Fitting a nanobody to a helical site on a YaaL family protein

A tyrosine sits on a helix of our target, a YaaL family protein from Lachnospiraceae, offering a ring to lean against and a hydroxyl for hydrogen bonding. Around it lies a mostly helical surface of mixed hydrophobic and charged side chains. Our binder is a nanobody of 122 residues.

The target, possibly one domain of the full protein: MRLLFKKKPPKENLLLINEINKTKIALEAAYSNFENVVDPDLIDSCIYELNAVQNRYKYLIRQAKALDQKYC

The starting nanobody: DVQLVESGGGSVQAGGSLRLSCAASGRTSGILAMAWFRQAPGKEREFVVAILMKNGIISYADSVKGRFTISVDNAKDTVYLQMNSLKPEDTAVYYCAAVVRTLGPLPLEIYWGLGTQVTVSS

The predicted pose of the binder on its target:
Amino acid sequence: MRLLFKKKPPKENLLLINEINKTKIALEAAYSNFENVVDPDLIDSCIYELNAVQNRYKYLIRQAKALDQKYC
Amino acid sequence: DVQLVESGGGSVQAGGSLRLSCAASGRTSGILAMAWFRQAPGKEREFVVAILMKNGIISYADSVKGRFTISVDNAKDTVYLQMNSLKPEDTAVYYCAAVVRTLGPLPLEIYWGLGTQVTVSS
């Protein structure tokens, strides 16, 4: 038995996991912006960005579920 | 989680007024901001106004400044949108939104209400 050859996740899964983690970081940045914002002109852009990042996260989770079903 | 219920929509003639309400329930202590967005037929959802709960800072879209006023009743976890001098261009479904600190895998999320229809006739 070759213990060095664990089955690797497909490259698409690794890229997808990386994109999910980047999206979580972007959400945390948007949270910090709400906690610290003092310029009213920035509030709408922060909300638009948060909504976009949340929608991207939901999209990425759907893609992760689809890939998991393929390899089950 | 946070649930949002909008009310106060309806039909009005141009120049008229309406007052929308958005009642929040659930984990309302985690709410960082409340906002109104609107979506006209065939258009993307657009920003109308937001208020930051911590410091009370308010941002209005340019198209509604001077006509719309947001206010908050913290005791009832309710936000209001007073809409005056309404124009046919204000016709849309109005959505309440809340930016909430979560306990789940995401540090914060936006929750949306189901919307309330506002129709302004010429």
């Amino acid at each position: 038995m070759r213990l060095l050859f664990k089955k690797k996740p497909p490259k698409e899964n690794l890229l997808l996991i990386n994109e999910i983690n980047k999206t979580k970081i972007a959400l945390e940045a948007a949270y910090s912006n709400f906690e610290n914002v003092v310029d009213p002109d920035l509030i709408d852009s922060c909300i638009y960005e948060l909504n976009a990042v949340q929608n991207r996260y939901k999209y990425l989770i759907r893609q992760a579920k689809a890939l998991d079903q393929k390899y089950c | 989680d946070v649930q949002l219920v909008e009310s106060g929509g309806g039909s009005v003639q141009a120049g008229g007024s309406l007052r929308l309400s958005c009642a929040a329930s659930g984990r309302t202590s985690g709410i960082l901001a409340m906002a109104w967005f609107r979506q006209a037929p065939g258009k993307e959802r657009e920003f109308v106004v937001a208020i930051l709960m911590k410091n009370g800072i308010i941002s209005y879209a340019d198209s509604v400044k001077g006509r719309f006023t947001i206010s908050v009743d913290n005791a009832k976890d309710t936000v209001y949108l007073q809409m005056n001098s309404l124009k046919p261009e204000d016709t849309a479904v109005y959505y309440c939104a809340a930016v909430v600190r979560t306990l789940g895998p995401l540090p914060l999320e936006i929750y949306w209400g189901l919307g309330t229809q506002v129709t302004v006739s010429s």

Every structure and effect described here comes from a computer model's assessment of the interface, not from measurement. Numbering is sequential along each chain, with no antibody scheme. Each trial edits the current lead, which at first is the starting nanobody.

What happens with Ser59Leu/Ile110Leu, in the binder's CDR2 and CDR3 loops? The pair is expected to enhance affinity. Ser59 hydrogen-bonded to the backbone of target Pro40; leucine gives that up and lies against target Asp41, Ile43 and Asp44. Leu110 keeps isoleucine's contacts with target Leu50 and Asn51 and its backbone hydrogen bond to Gln54, and also reaches Ile47. Burying more hydrophobic surface may explain the gain, though neither edit can be credited alone. Both are carried forward.

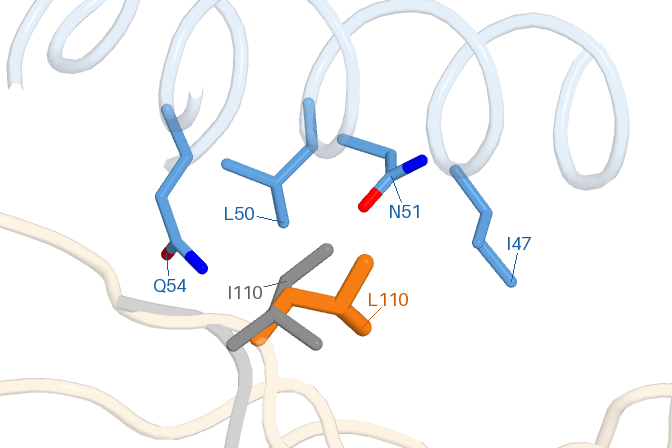
Ile110Leu beside target Ile47, Leu50, Asn51 and Gln54, with the old side chain gray, the new one orange and target residues blue. Each close-up shows one of several predicted models, with close polar atoms joined by dashes; some don't hold up in repeat predictions, and the text doesn't count them.

How does Pro107His/Leu110Trp fare in CDR3? It is expected to reduce affinity sharply. Pro107 rested on target Leu27, Glu28 and Tyr31, and Leu110 on Ile47, Leu50 and Asn51, but the variant cannot be placed reliably, so its contacts are unknown. Tryptophan may be too bulky, or the loop may need proline's rigidity. The current lead stands.

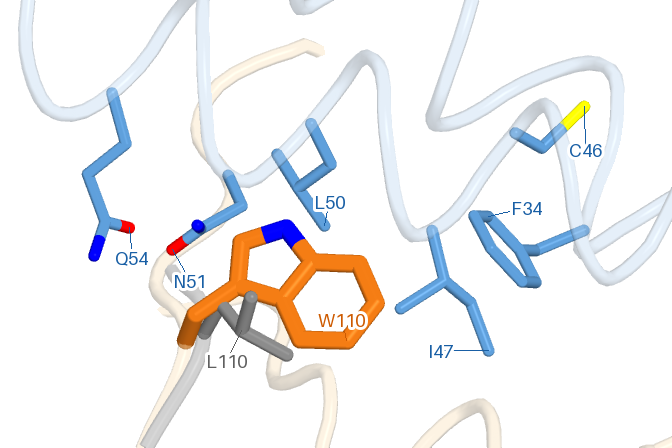
Leu110Trp, laid onto the earlier design's pose, near target Ile47, Leu50, Asn51 and Gln54.

And Arg101Ser/Leu108Ile, in the same loop? Here the change is expected to enhance affinity. Serine still touches target Tyr31, as the much longer arginine did. Leu108 met target Ala30, Tyr31 and Leu50; isoleucine keeps these and adds Leu27 and Phe34. Its branching close to the backbone may fit this hydrophobic patch more snugly, although the serine could contribute too. This variant becomes the current lead.

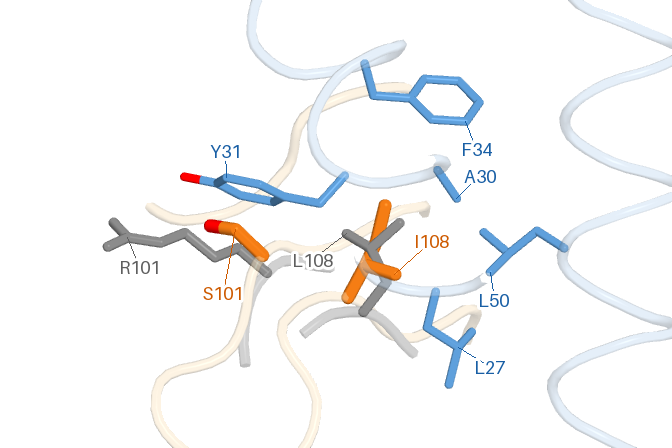
Leu108Ile and Arg101Ser with target Leu27, Ala30, Tyr31, Phe34 and Leu50.

What do aromatic rings do in CDR2 and CDR3, with Leu52Phe/Leu106Phe? They are expected to reduce affinity greatly, and are dropped. Each ring meets the same target residues as the leucine it replaces: Phe34 and Ile43 from position 52, Leu27 and Tyr57 from 106. Binder Ala50 even gains a contact with target Ile43, and binder Glu109 a salt bridge to target Lys58. The contacts do not explain the loss.

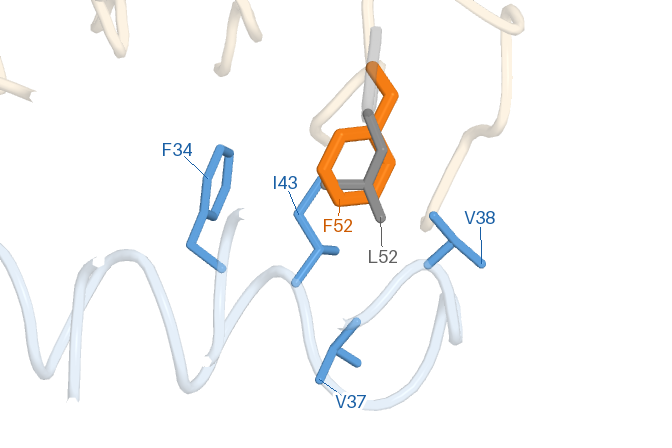
Leu52Phe among target Phe34, Val37, Val38 and Ile43.

Suppose one CDR2 side chain shrinks and another grows, as in Leu52Val/Leu59Phe? Affinity is expected to fall. Valine keeps target Ile43 but no longer reaches Phe34, which binder Ile108 also loses. Phe59 adds target Pro40 and Asp41 to leucine's Ile43 and Asp44, and binder Leu106 picks up target Lys24. Those additions may not repay the lost cover on the target's Phe34 ring. We keep the current lead.

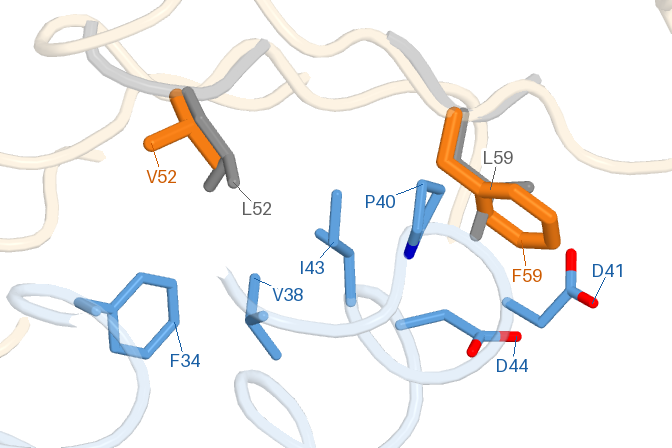
Leu59Phe and Leu52Val with target Phe34, Pro40, Asp41, Ile43 and Asp44.

Where does Leu52Met/Leu106Tyr take us? It is expected to reduce affinity. Flexible methionine preserves leucine's contacts with target Phe34 and Ile43. Tyr106 hydrogen-bonds to target Tyr57 and touches Lys24, but leaves Leu27. Binder Pro107 also loses target Leu27, and binder Ile108 loses target Ala30. Perhaps a new hydrogen bond is poor payment for looser hydrophobic packing along this helix. Neither edit is kept.

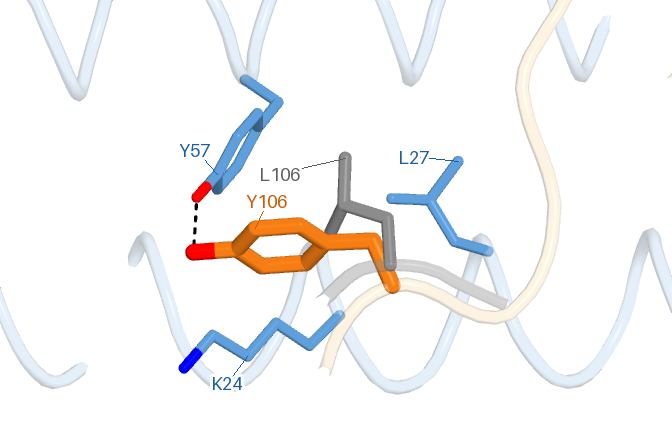
Leu106Tyr beside target Lys24, Leu27 and Tyr57.

What about polar side chains in CDR2 and CDR3, through Ile57Gln/Ser101His? Expected affinity stays about the same. Glutamine lies against target Pro40 as isoleucine did, and histidine takes over serine's contact with target Tyr31. Both positions appear tolerant, unless opposing effects cancel. The current lead is retained.

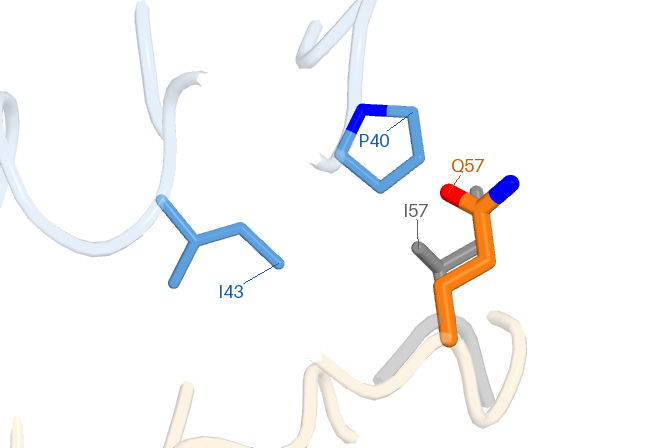
Ile57Gln near target Pro40 and Ile43.

How does CDR2 respond to Lys54Leu/Leu59His? A large reduction in affinity is expected, and the pair is set aside. Lys54 hydrogen-bonded to the backbone of target Glu35, while Leu59 lay against target Ile43 and Asp44. No dependable arrangement emerges for the variant. Leucine cannot donate a side-chain hydrogen bond, and histidine is a more polar partner for Ile43, so either edit could be responsible.

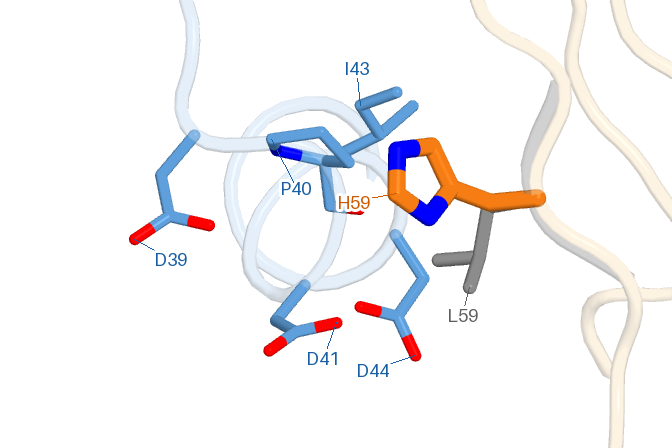
Leu59His, overlaid on the earlier design's pose, near target Pro40, Asp41, Ile43 and Asp44.

What follows from Ser101Arg/Pro107Gly in CDR3? This combination is expected to reduce affinity. Arginine adds a hydrogen bond to target Tyr31, which serine merely touched. Glycine, however, only grazes that ring, where proline met target Leu27, Glu28 and Tyr31, and neighboring binder Ile108 loses target Ala30 and Phe34. Proline may both supply surface and hold the loop in shape. The current lead remains.

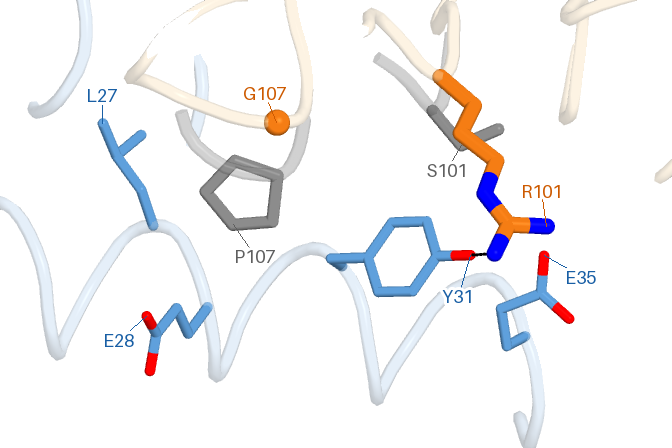
Ser101Arg and Pro107Gly with target Leu27, Glu28, Tyr31 and Glu35.

Now consider Leu59Asp/Pro107Ile, in CDR2 and CDR3: what would you predict? It is expected to reduce affinity severely. Asp59 touches target Pro40 and Ile43 and hydrogen-bonds to the backbone of Asp44, but puts a negative charge beside target Asp41 and Asp44, where leucine was neutral. Ile107 holds no lasting contact, while binder Ser101 loses target Tyr31 and binder Ile108 loses target Ala30. Repulsion and a disturbed loop are both plausible causes. The variant is discarded.

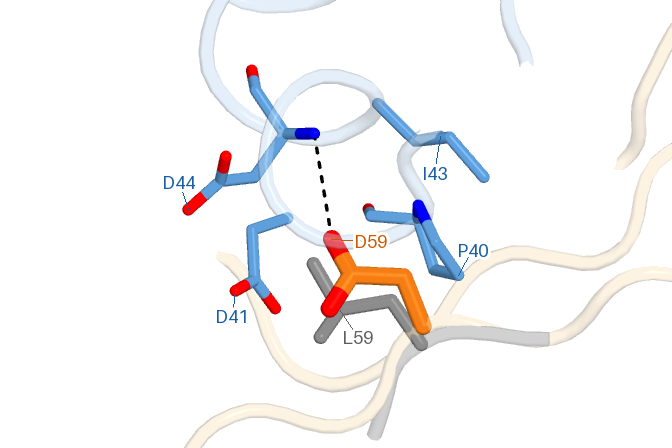
Leu59Asp beside target Pro40, Asp41, Ile43 and Asp44.

What comes of exchanging isomers in CDR2, with Leu52Ile/Ile57Leu? Affinity is expected to be essentially unchanged. Ile52 keeps target Phe34 and Ile43 and adds Val37; Leu57 keeps target Pro40 and adds Val37 and Val38. Side chains of the same size and chemistry seem interchangeable here, and touching more residues does not guarantee a gain. We stay with the current lead.

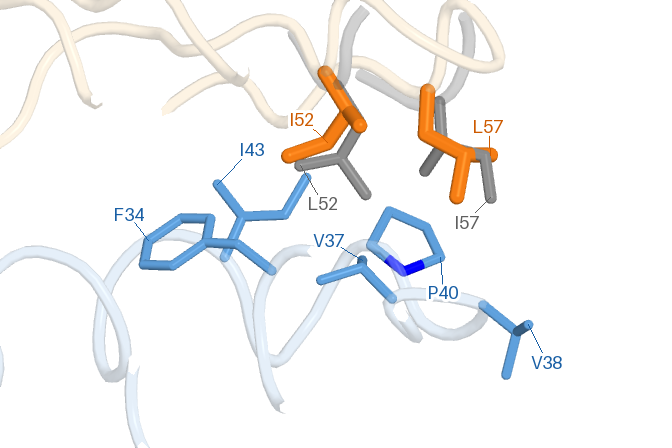
Leu52Ile and Ile57Leu with target Phe34, Val37, Val38, Pro40 and Ile43.

How does Ile108Ser/Leu110Phe play out in CDR3? Expected affinity drops steeply, and the edits are not kept. Ile108 covered target Leu27, Ala30, Tyr31, Phe34 and Leu50, with Leu110 alongside on Ile47, Leu50 and Asn51. The variant's placement is too uncertain to read contacts from. Small, polar serine would probably leave the hydrophobic patch unfilled, while phenylalanine, like tryptophan before it, may crowd position 110.

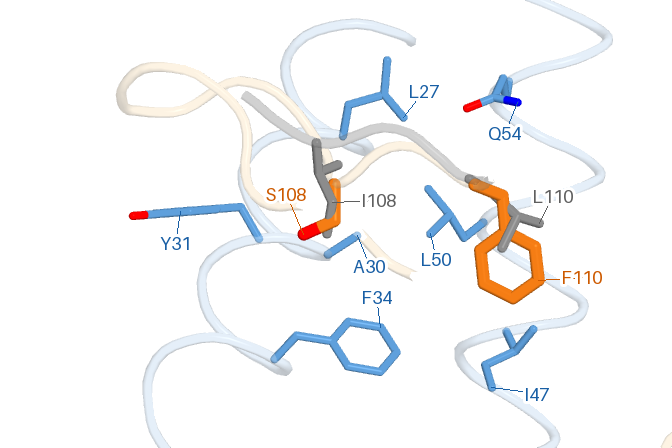
Ile108Ser and Leu110Phe, laid onto the earlier design's pose, with target Leu27, Tyr31, Phe34, Ile47 and Leu50.

And Leu59Ser/Pro107Gly, across CDR2 and CDR3? The pair is expected to reduce affinity. Serine regains its hydrogen bond to the backbone of target Pro40 and keeps Ile43, but lacks leucine's contact with Asp44. Gly107 again just brushes target Tyr31, and binder Ile108 again loses target Ala30 and Phe34. That repetition suggests the glycine unsettles its neighbor, though the serine may share in the loss. The current lead holds.

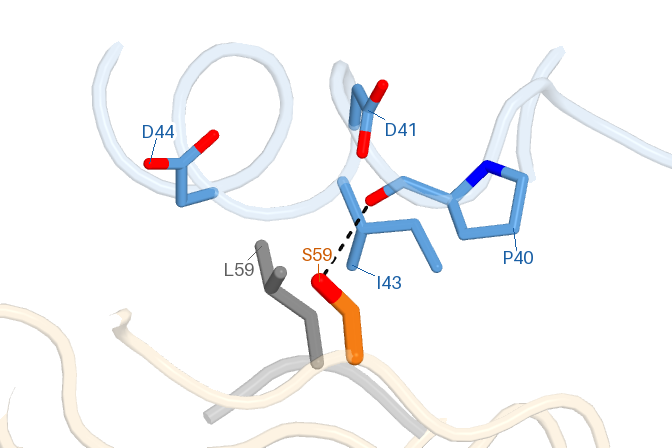
Leu59Ser near target Pro40, Asp41, Ile43 and Asp44.

What is the effect of Pro105Phe/Leu106Ile, at adjacent CDR3 positions? These edits are expected to enhance affinity. Pro105 had no persistent partner, whereas phenylalanine lies against target Lys24, whose long hydrocarbon stem can support a ring. Ile106 keeps leucine's contacts with target Leu27 and Tyr57 and also meets Lys24. Elsewhere, binder Leu52 gains target Val37 and binder Pro107 loses target Leu27. Extending the interface along the helix may account for the gain, and this becomes the current lead.

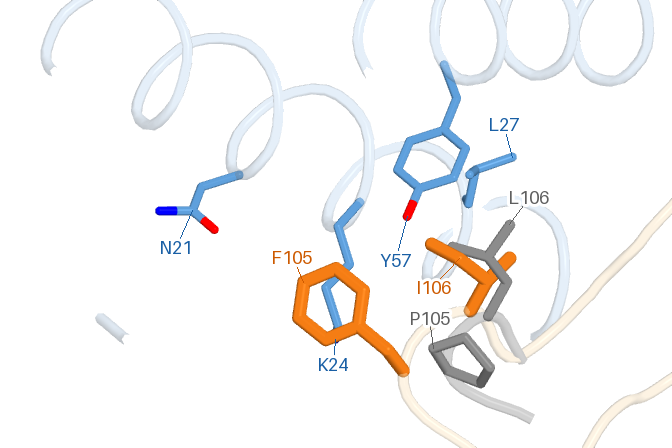
Leu106Ile and Pro105Phe with target Asn21, Lys24, Leu27 and Tyr57.

What if two CDR3 positions return to their starting residues, with Phe105Pro/Leu110Ile? That is expected to reduce affinity. Proline leaves target Lys24 and only skims Glu28. Ile110 retains target Leu50, Asn51 and the backbone hydrogen bond to Gln54, but loses Ile47. At least one of the replaced residues seems to earn its place, so the current lead keeps both.

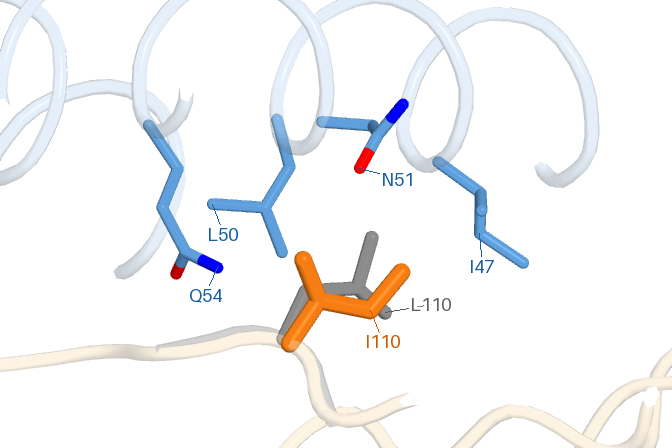
Leu110Ile beside target Ile47, Leu50, Asn51 and Gln54.

How about Ile106Leu/Ile108Arg, also in CDR3? Affinity is expected to fall a long way. Leu106 keeps target Lys24, Leu27 and Tyr57. Arg108 forms a salt bridge with target Glu35, and still touches Tyr31, with a backbone hydrogen bond, but abandons Leu27, Ala30 and Leu50. Binder Phe105 gains target Ile20 and Tyr57, yet binder Leu32, Ser101 and Pro107 all lose target Tyr31. The likely trouble is a charged side chain vacating the hydrophobic patch and disturbing the packing around the tyrosine. The pair is dropped.

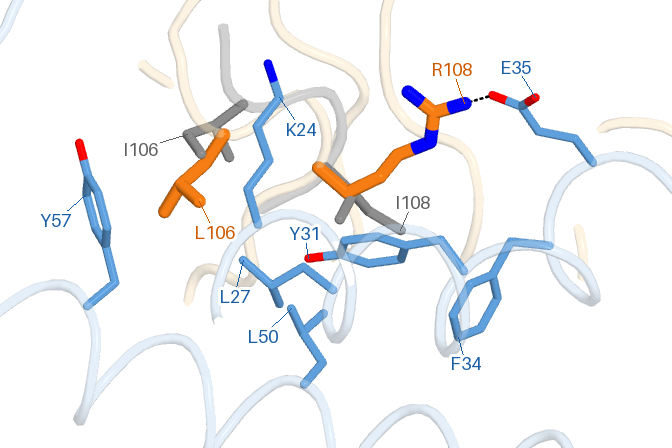
Ile108Arg and Ile106Leu with target Lys24, Leu27, Tyr31, Glu35, Leu50 and Tyr57.

What does shortening side chains in CDR2 and CDR3 do, with Leu52Ala/Glu109Asp? It is expected to reduce affinity substantially. Leu52 sat against target Phe34, Val37 and Ile43, while Glu109 had only glancing contact with target Gln54 and Lys58. The variant yields no trustworthy binding geometry. Alanine probably leaves a hydrophobic gap, although the aspartate cannot be cleared. The current lead is unchanged.

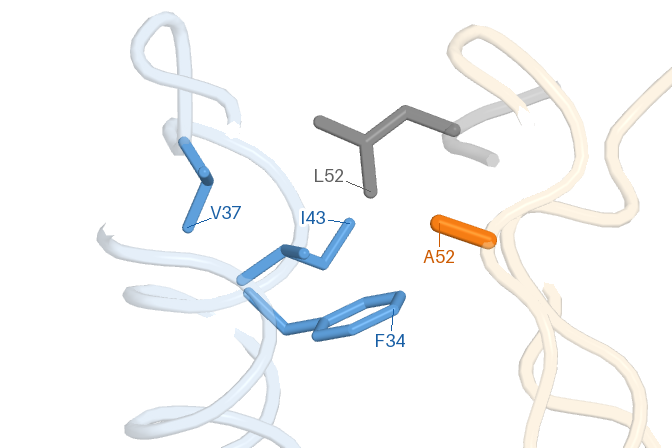
Leu52Ala with target Phe34, Val37 and Ile43.

The best design overall carries Ser59Leu/Arg101Ser/Pro105Phe/Leu106Ile/Leu108Ile/Ile110Leu. It is expected to enhance affinity greatly over the starting nanobody, with moderate confidence in the modelled interface.

Its sequence: DVQLVESGGGSVQAGGSLRLSCAASGRTSGILAMAWFRQAPGKEREFVVAILMKNGIILYADSVKGRFTISVDNAKDTVYLQMNSLKPEDTAVYYCAAVVSTLGFIPIELYWGLGTQVTVSS

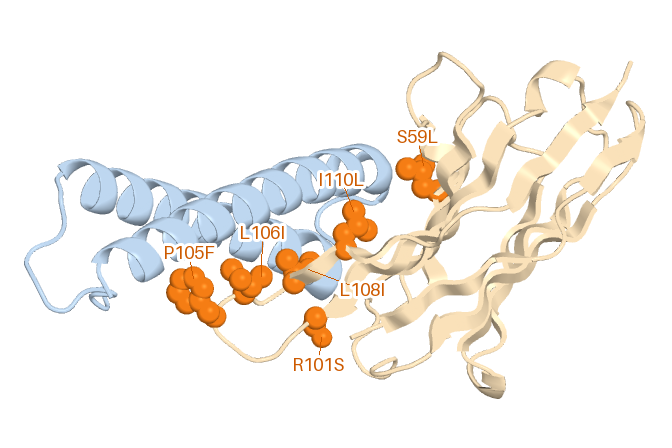
The whole final complex, with the target pale blue, the binder pale orange and side chains that differ from the start as orange spheres.

So what does this target want? Bearing in mind that every edit came paired, the predictions favor medium-sized aliphatic side chains over its hydrophobic surface: isoleucine at binder position 108 against target Leu27, Ala30, Tyr31 and Leu50; leucine at 110 against Ile47 and Leu50; leucine or isoleucine at 52 against Phe34, Val37 and Ile43; and leucine at 59 against Ile43 and Asp44. They also favor binder Phe105 with Ile106 near target Lys24, binder Pro107 against target Tyr31, and binder Lys54 beside target Glu35. Binder positions 57 and 101 look more permissive. The binder's framework residues Phe37, Phe47 and Trp112, never edited, meet target Ile47, Tyr48 and Asn51.

The predictions argue against rings at binder positions 52, 59, 106 and 110, shorter side chains at 52, replacing Pro107, polar or charged residues at 108, and negative charge near target Asp41 and Asp44. Above all, they discourage giving up hydrophobic packing for a new hydrogen bond or salt bridge.